Q: The target is a YgjP-like metallopeptidase domain-containing protein from Methylophaga.

Target sequence: MSIIHINDIALQVVRSARRKSIAIKIQDGKVSLHLPKLMPLWLAKQFVMRKQQWIADKLLHYQKRPPERQFVQGELQPFMGEYYPLDIVCETNRQRTHIKLEQKKLIMLAPMNVSSLQVRQTLTRWYKRQAESLLIARVKLLAEQTGLSPKQVKIKSYKARWGSCNLRGEIQLNWQLVQATQAINDYVIIHELCHLQQHNHSKAFWDLVERFDPNYREHRSWLKNHGHQLVI

Starting minibinder sequence: SEKLKEFEKELQKLQDQYYDDAEKAQEASGMTKGNPGEIDFNDPVAYAGYTRILKYLASWAIENGDPELLRKAIALYKSIQ

Predicted structure:
Amino acid sequence: MSIIHINDIALQVVRSARRKSIAIKIQDGKVSLHLPKLMPLWLAKQFVMRKQQWIADKLLHYQKRPPERQFVQGELQPFMGEYYPLDIVCETNRQRTHIKLEQKKLIMLAPMNVSSLQVRQTLTRWYKRQAESLLIARVKLLAEQTGLSPKQVKIKSYKARWGSCNLRGEIQLNWQLVQATQAINDYVIIHELCHLQQHNHSKAFWDLVERFDPNYREHRSWLKNHGHQLVI
Amino acid sequence: SEKLKEFEKELQKLQDQYYDDAEKAQEASGMTKGNPGEIDFNDPVAYAGYTRILKYLASWAIENGDPELLRKAIALYKSIQ
């Protein structure tokens, strides 16, 4: 791995044989440039130069960013568009964590000395279980209402997308959606269902989406502007 | 040289068009997490724009006797097929 400088920006270059993208990542105030193994630096240089202002803005926001979730007692956790305080109750002789939503709280029963990593993992598993239950059921309902029936629905972990639809009519949904409102979940589901009939993002595709979600522009804008808040 | 300056100017134009088109396609999809710092070559619009750049580089490499650039352009083209 090497560091290059482009117009006073220091970037760590990271190459991967399997990468099908060019990406600038900013973590802990450090900038990295992720490339396919064969891509020449001079081609990537133009992308970095084009994004100079975006990099500067991200580095400035890093200095002023609000805290990430810490997974500690009392912290508000999103679920279906609402925020619930996490109530961690440590019990002697308890071996495993257990979490449930009761009385408008996310109540976690935990072993003594539970770590924030264990709390995060327990909450993550709870979100995935909720996604399996709620999103799959919602797809079934919306498929019936729209007349667009997928062959299969799966809940997945995605880094870069909220959902997908393949050519076999199989729909995948990101479990992190369960943290957002039902309206946002419905938008993503309807979007993927419409791909069963319209395979690209043409005007016909968006007309079809609008037919089933008249407010889709609001929901798309919300995901663009606030979707990063759903990432654990 | 003036020939090299024209090459660099046309290359810059193709790159600007590629990045503009890729960003528009990303926004139109609405399903990405909105990372302006990433361009995915599996997207058909990004693939088409990148392919145009590689073809231009290969053509220029042939016309100007640059076998190393030609080999790299071909290898990159094959890698995204």

All structures and binding outcomes discussed here are computed predictions, not measurements.

The first mutant carries P36Y and I53M. Binder loop residue P36 rests against target W54 and hydrogen-bonds through its backbone to target K51, while I53 in helix 2 grazes target L43. Is there any binding benefit from the pair?

A: None. It's a predicted liability, so the starting design stays the reference, the best so far. The mutant cannot be placed reliably on the target. Losing proline may loosen the loop, but either substitution could be responsible.

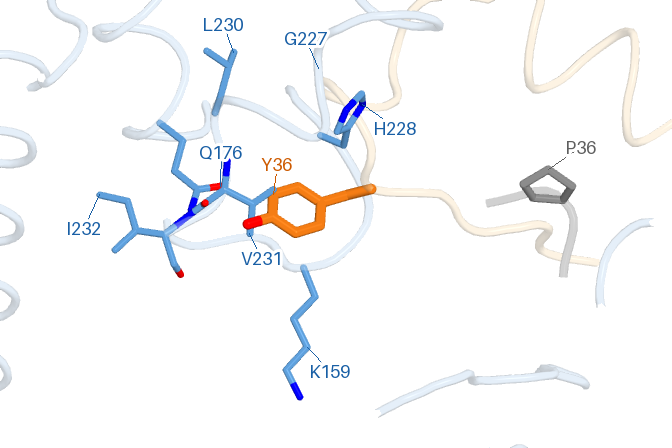
P36Y is laid onto the starting pose near target K159, Q176 and H228, with the old side chain gray, the new one orange and target residues blue. Only one of the repeated predictions is pictured each time, with dashes for its possible hydrogen bonds; a bond that most other predictions lack is treated as absent in the text.

Q: Binder loop residue K33 lies along target K159 to W162 and hydrogen-bonds to target Q176 and the backbone of Y158 to A160. What's the likely effect of K33I?

A: Likely a loss in binding, with no dependable pose. Isoleucine presumably cannot replace lysine's reach or its side-chain hydrogen bonds.

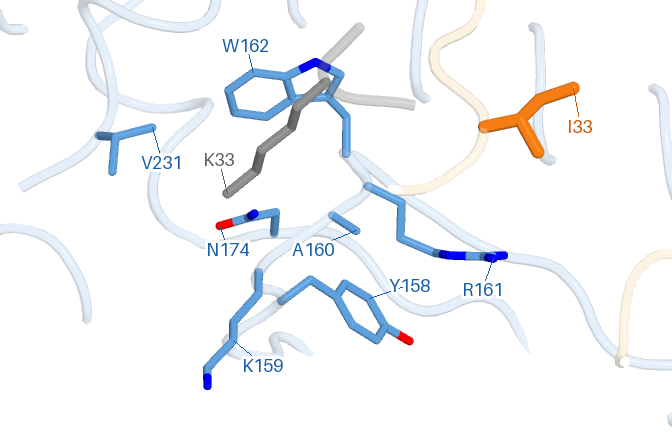
K33I is overlaid on the starting pose beside target Y158 to W162.

Q: In binder helix 1, Y19 contacts target Q46, F47 and R50. In helix 3, the backbone of S79 hydrogen-bonds to target K20. What is the expected binding outcome of Y19F with S79E?

A: Probably improved binding, and this mutant becomes the reference. F19 keeps those contacts and adds target L43. E79 keeps the K20 bond, meets target P36 and L38, and hydrogen-bonds to the backbone of target K37 and L38. A less polar ring may suit the hydrophobic patch, and a carboxylate may suit backbone amides, but the credit cannot be divided.

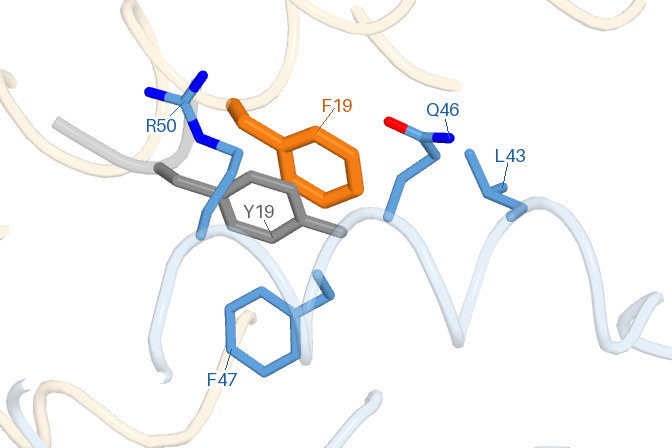
Y19F is shown with target L43, Q46, F47 and R50.

Q: L76 in binder helix 3 sits against target loop residues L38 and P40. Is L76Y likely to gain or lose affinity?

A: Likely neither; affinity probably holds, and the reference stays. Tyrosine touches the same residues, which suggests room for a ring but little to gain from it alone.

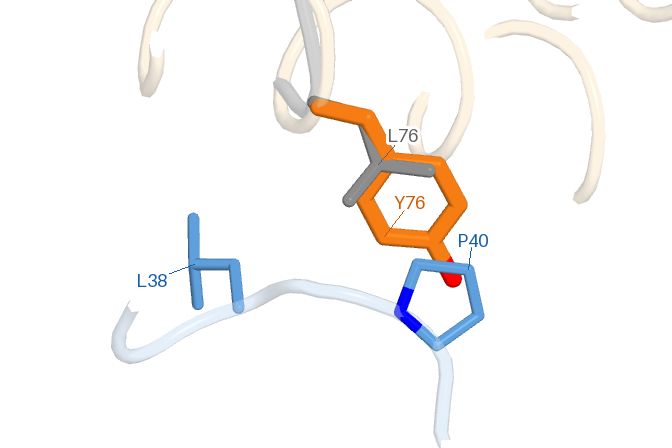
L76Y is superimposed beside target L38 and P40.

Q: E38 on the binder's strand forms a salt bridge with target R19, hydrogen-bonds to target S21 and contacts both S21 and A23. Binder A75, in helix 3, brushes target L38. Is E38Q with A75L enhancing, neutral or detrimental?

A: Neutral, as modelled, and neither is kept. Q38 still lies against target S21 and A23 without the salt bridge or hydrogen bond, and L75 remains at the fringe of target L38. Those polar bonds seem dispensable, unless the leucine offsets their loss.

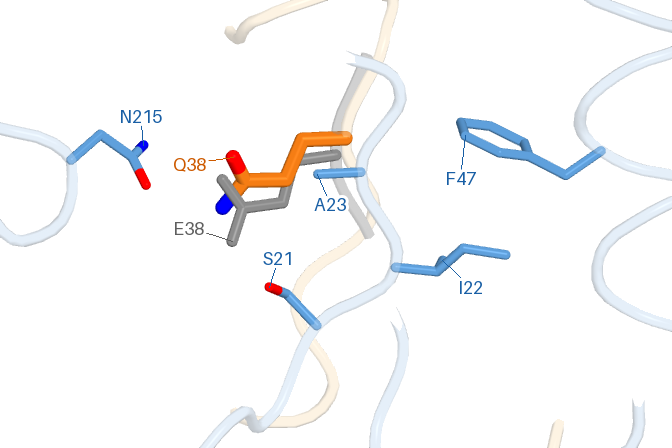
E38Q is superimposed near target S21, I22 and A23.

Q: Just before binder E38, loop residue G37 makes a backbone hydrogen bond with the backbone of target I24. Any binding benefit from G37H with E38Y?

A: None. The predicted penalty is large, and the binder's placement becomes uncertain. Two bulky rings may keep the backbones from pairing, though their separate effects are unknown.

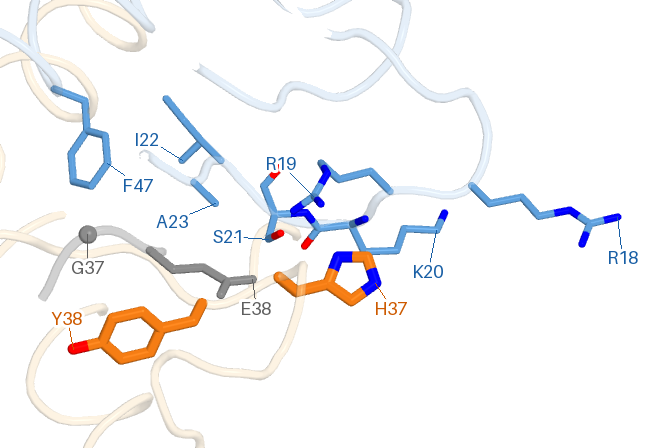
G37H and E38Y are overlaid on the reference pose near target R19 to A23.

Q: Binder E23, in helix 1, forms a salt bridge with target R50. Binder loop residue F41 pairs its backbone with target K20 and contacts target K20, S21 and M39. What's the likely effect of E23V with F41Y?

A: Likely a heavy loss in binding, with no trustworthy pose. Valine cannot form the salt bridge, and tyrosine may push a hydroxyl into a snug site. Either could account for it.

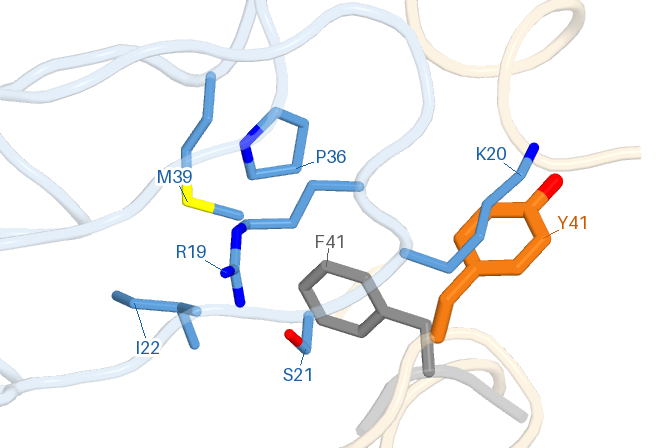
F41Y is overlaid on the reference pose by target K20, S21, I22 and M39.

Q: Binder strand residue I39 pairs its backbone with target I22 and nestles against target I22 and F47. What is the expected binding outcome of I39Q?

A: Probably greatly diminished binding, and no clear pose emerges. Glutamine could make the same backbone bond, so the likely cause is a polar amide facing hydrophobic side chains.

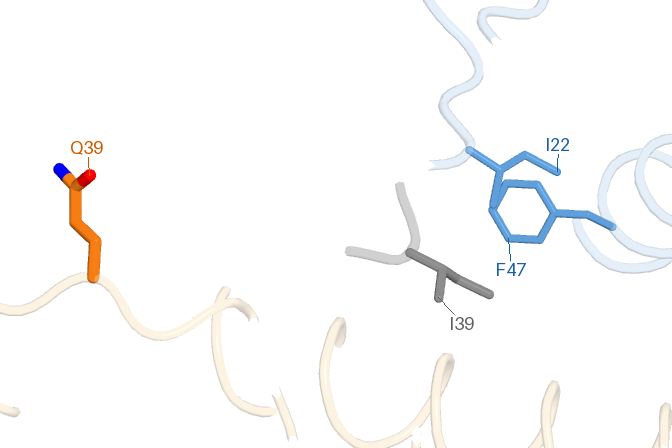
I39Q is overlaid on the reference pose against target I22 and F47.

Q: Binder loop residue T32 has no consistent target contact, while F41 sits against target K20, S21 and M39. Is T32K with F41E likely to gain or lose affinity?

A: Likely to lose a great deal, with the complex left ill defined. Replacing a well-packed ring with a charge is a plausible cause, although T32K may contribute.

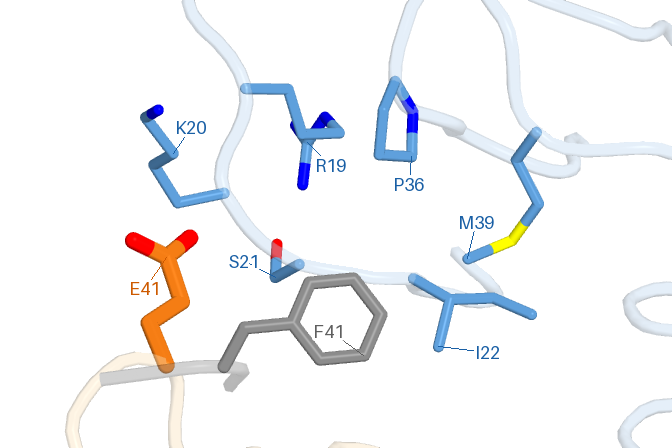
F41E is overlaid on the reference pose near target K20, S21, I22 and M39.

Q: In the same binder loop as T32, N35 only skims target W54. How would you classify T32Y with N35I: enhancing, neutral or detrimental?

A: Strongly detrimental in the prediction, with no reliable pose. The sparse contacts don't explain this, but the loop's own shape may be disturbed.

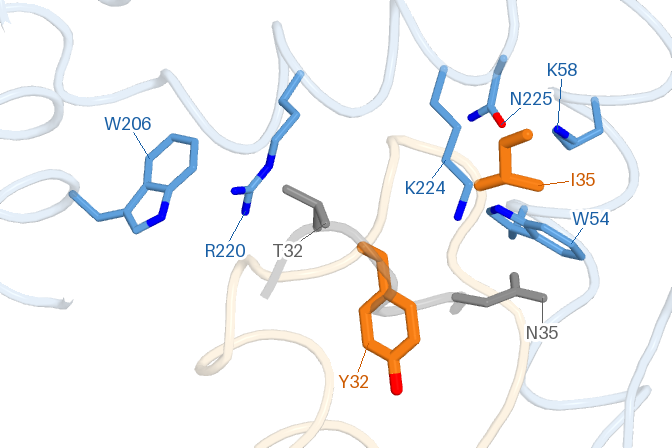
T32Y and N35I are overlaid on the reference pose with target W54, K58 and K224.

Q: The next mutant pairs T32N with L76Y. In the reference, T32 has no regular partner and L76 contacts target L38 and P40. Any binding benefit?

A: Yes, a predicted benefit, and both substitutions enter the reference. Y76 retains the leucine's contacts, and N32 finds no lasting ones. Since L76Y alone is neutral on the same background, the gain points to T32N, by itself or together with the tyrosine. The contacts offer no reason, though asparagine might favor a useful loop conformation.

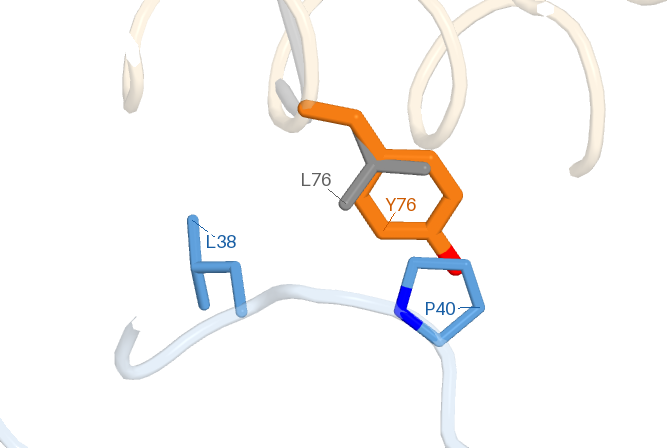
L76Y is superimposed next to target L38 and P40.

Q: Y50 in binder helix 2 spans target M39 and L43. What's the likely effect of Y50M?

A: Likely a large loss in binding. M50 reaches only target L43. Binder Q15 and Y76 pick up contacts with target Q46 and M39 respectively, while binder E79 loses target P36 and its bond to the M39 backbone. A broad, rigid ring seems to fill this space better than a flexible chain.

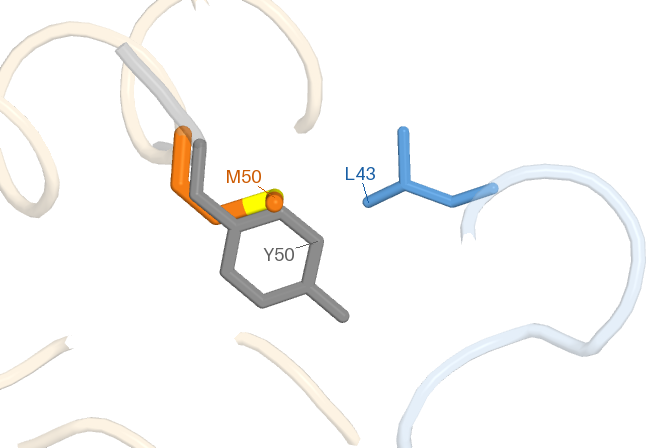
Y50M is superimposed beside target L43.

Q: Y18 in binder helix 1 makes only glancing contact with target I22 and L43. What is the expected binding outcome of Y18L?

A: Probably much improved binding, making this the new reference. L18 just brushes target L43, so added contacts don't explain the gain. Perhaps the smaller, nonpolar side chain lets its neighbors settle more closely.

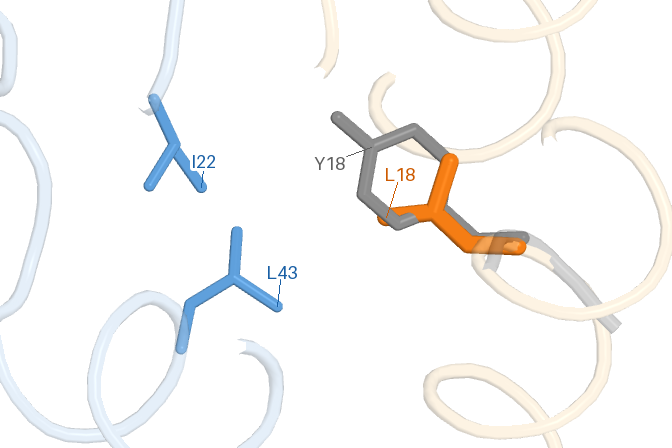
Y18L is shown with target I22 and L43.

Q: Binder F19 lies against target L43, Q46, F47 and R50, and binder I80 in helix 3 grazes target K20. Is F19W with I80E likely to gain or lose affinity?

A: Likely to lose affinity sharply. W19 keeps the old contacts, adds target I22 and hydrogen-bonds to target Q46, while E80 has no stable partner. Binder D16 replaces Q12 in bonding to target Q46, and binder N42 meets target K20, but binder E79 loses target P36 and its bond to the K37 backbone. The larger ring may shift the binder, or the new charge may unsettle helix 3. Extra contacts at one position need not help the whole.

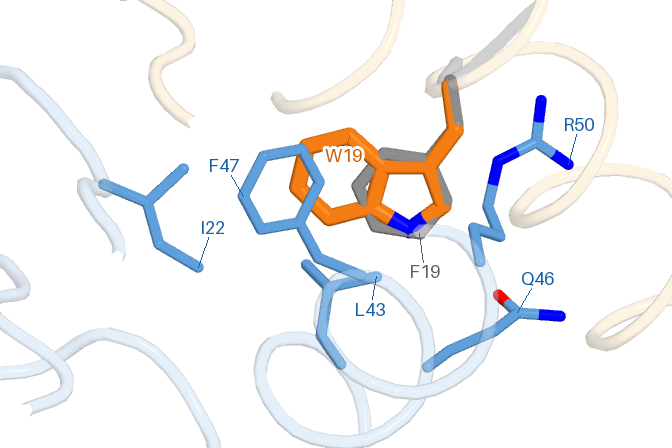
F19W is superimposed among target I22, L43, Q46, F47 and R50.

Q: Binder F41 now contacts target K20, S21, I22 and M39, still pairing backbones with K20. Is F41R enhancing, neutral or detrimental?

A: Predicted to be severely detrimental, with no settled pose. This substitution isolates the position, and it agrees with the tyrosine and glutamate mutants in suggesting a need for a nonpolar ring.

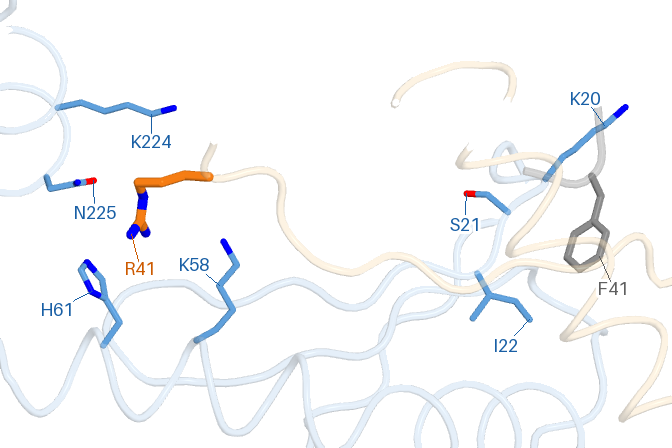
F41R is overlaid on the reference pose near target K20, S21 and I22.

Q: Binder G37 holds target I24 through a backbone hydrogen bond. Any binding benefit from G37A?

A: No benefit and no harm are predicted, so glycine stays. A37 keeps the bond and adds contact with target I24 and W54. A methyl group apparently fits, whereas histidine may be too large.

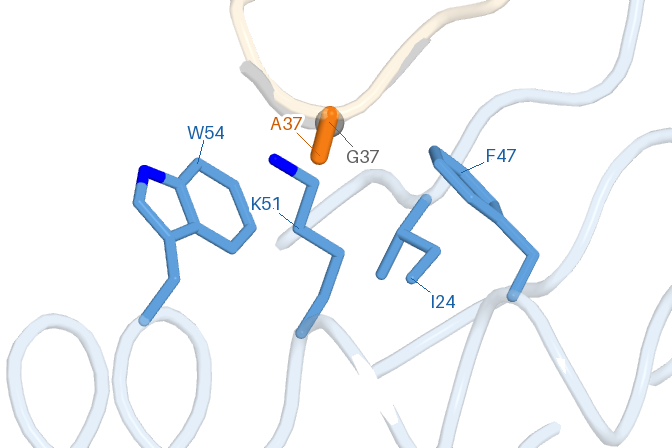
G37A is shown with target I24, F47, K51 and W54.

Q: Binder E79 touches target P36 and L38 and hydrogen-bonds to the backbone of target K37, L38 and M39. What's the likely effect of E79H?

A: Likely no real change, and the reference keeps glutamate. H79 contacts target A17 and L38 without those hydrogen bonds, while binder Y76 gains target M39 and binder I80 gains target K20. The new packing may make up for the lost bonds.

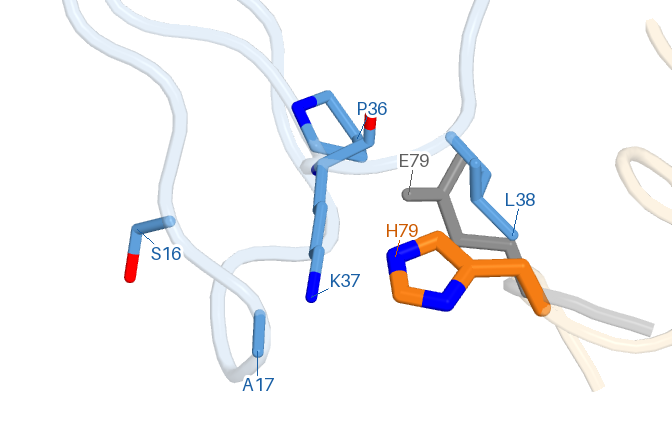
E79H is superimposed near target A17, P36, K37 and L38.

Q: Binder strand residue D40 lightly touches target K20 and S21, and binder Y50 covers target M39 and L43. What is the expected binding outcome of D40P with Y50N?

A: Probably far weaker binding, with no credible placement. Losing the ring could be enough, as Y50M suggests, and proline may also distort the strand.

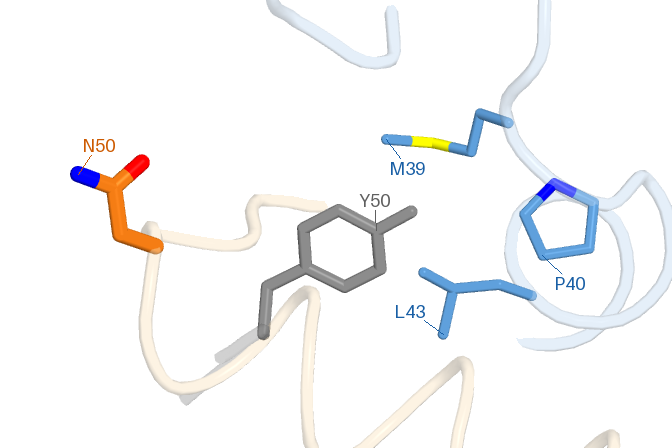
Y50N is overlaid on the reference pose by target M39, P40 and L43.

Q: Which design comes out best overall?

A: The one carrying Y18L, Y19F, T32N, L76Y and S79E. It is predicted to bind far better than the start, and its interface is modelled with confidence.

Its sequence: SEKLKEFEKELQKLQDQLFDDAEKAQEASGMNKGNPGEIDFNDPVAYAGYTRILKYLASWAIENGDPELLRKAIAYYKEIQ

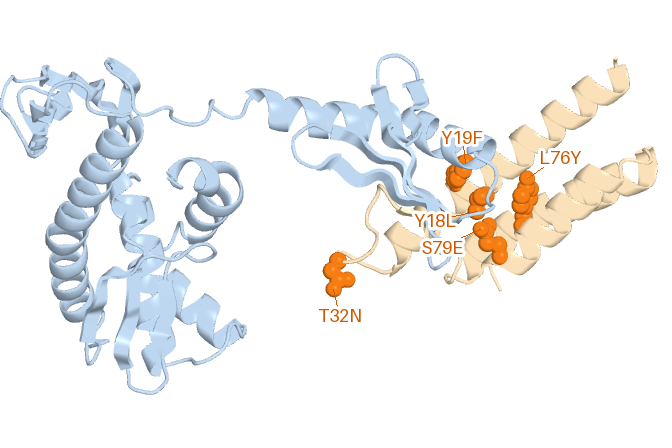
The whole final complex shows the target in pale blue, the binder in pale orange and the side chains that differ from the start as orange spheres.

Q: What does this target want from a binder?

A: The predictions favor a binder segment, positions 37 to 41, that pairs its backbone with target I24, I22 and K20. It does best with a small residue at 37, hydrophobic isoleucine at 39 and phenylalanine at 41. Alongside it, they favor binder F19 against the target helix bearing L43 and F47, and binder Y50 across target M39 and L43. Leucine is preferred to tyrosine at binder position 18, and asparagine appears helpful at 32, although neither makes much contact.

In the best model, binder L11 and L57 also cover target W42, and binder D20 and E23 form salt bridges with target R50, though their individual worth is untested. Binder positions 38, 76 and 79 tolerate some variety. Lysine is favored over isoleucine at 33 in the starting design, but its contacts are absent from the final model.

The predictions argue most clearly against polar or charged side chains at binder positions 39 and 41, and against losing the ring at 50. Less certainly, because the evidence comes from paired substitutions, they discourage tryptophan at 19, proline in the strand and bulky replacements in the loop from 32 to 37.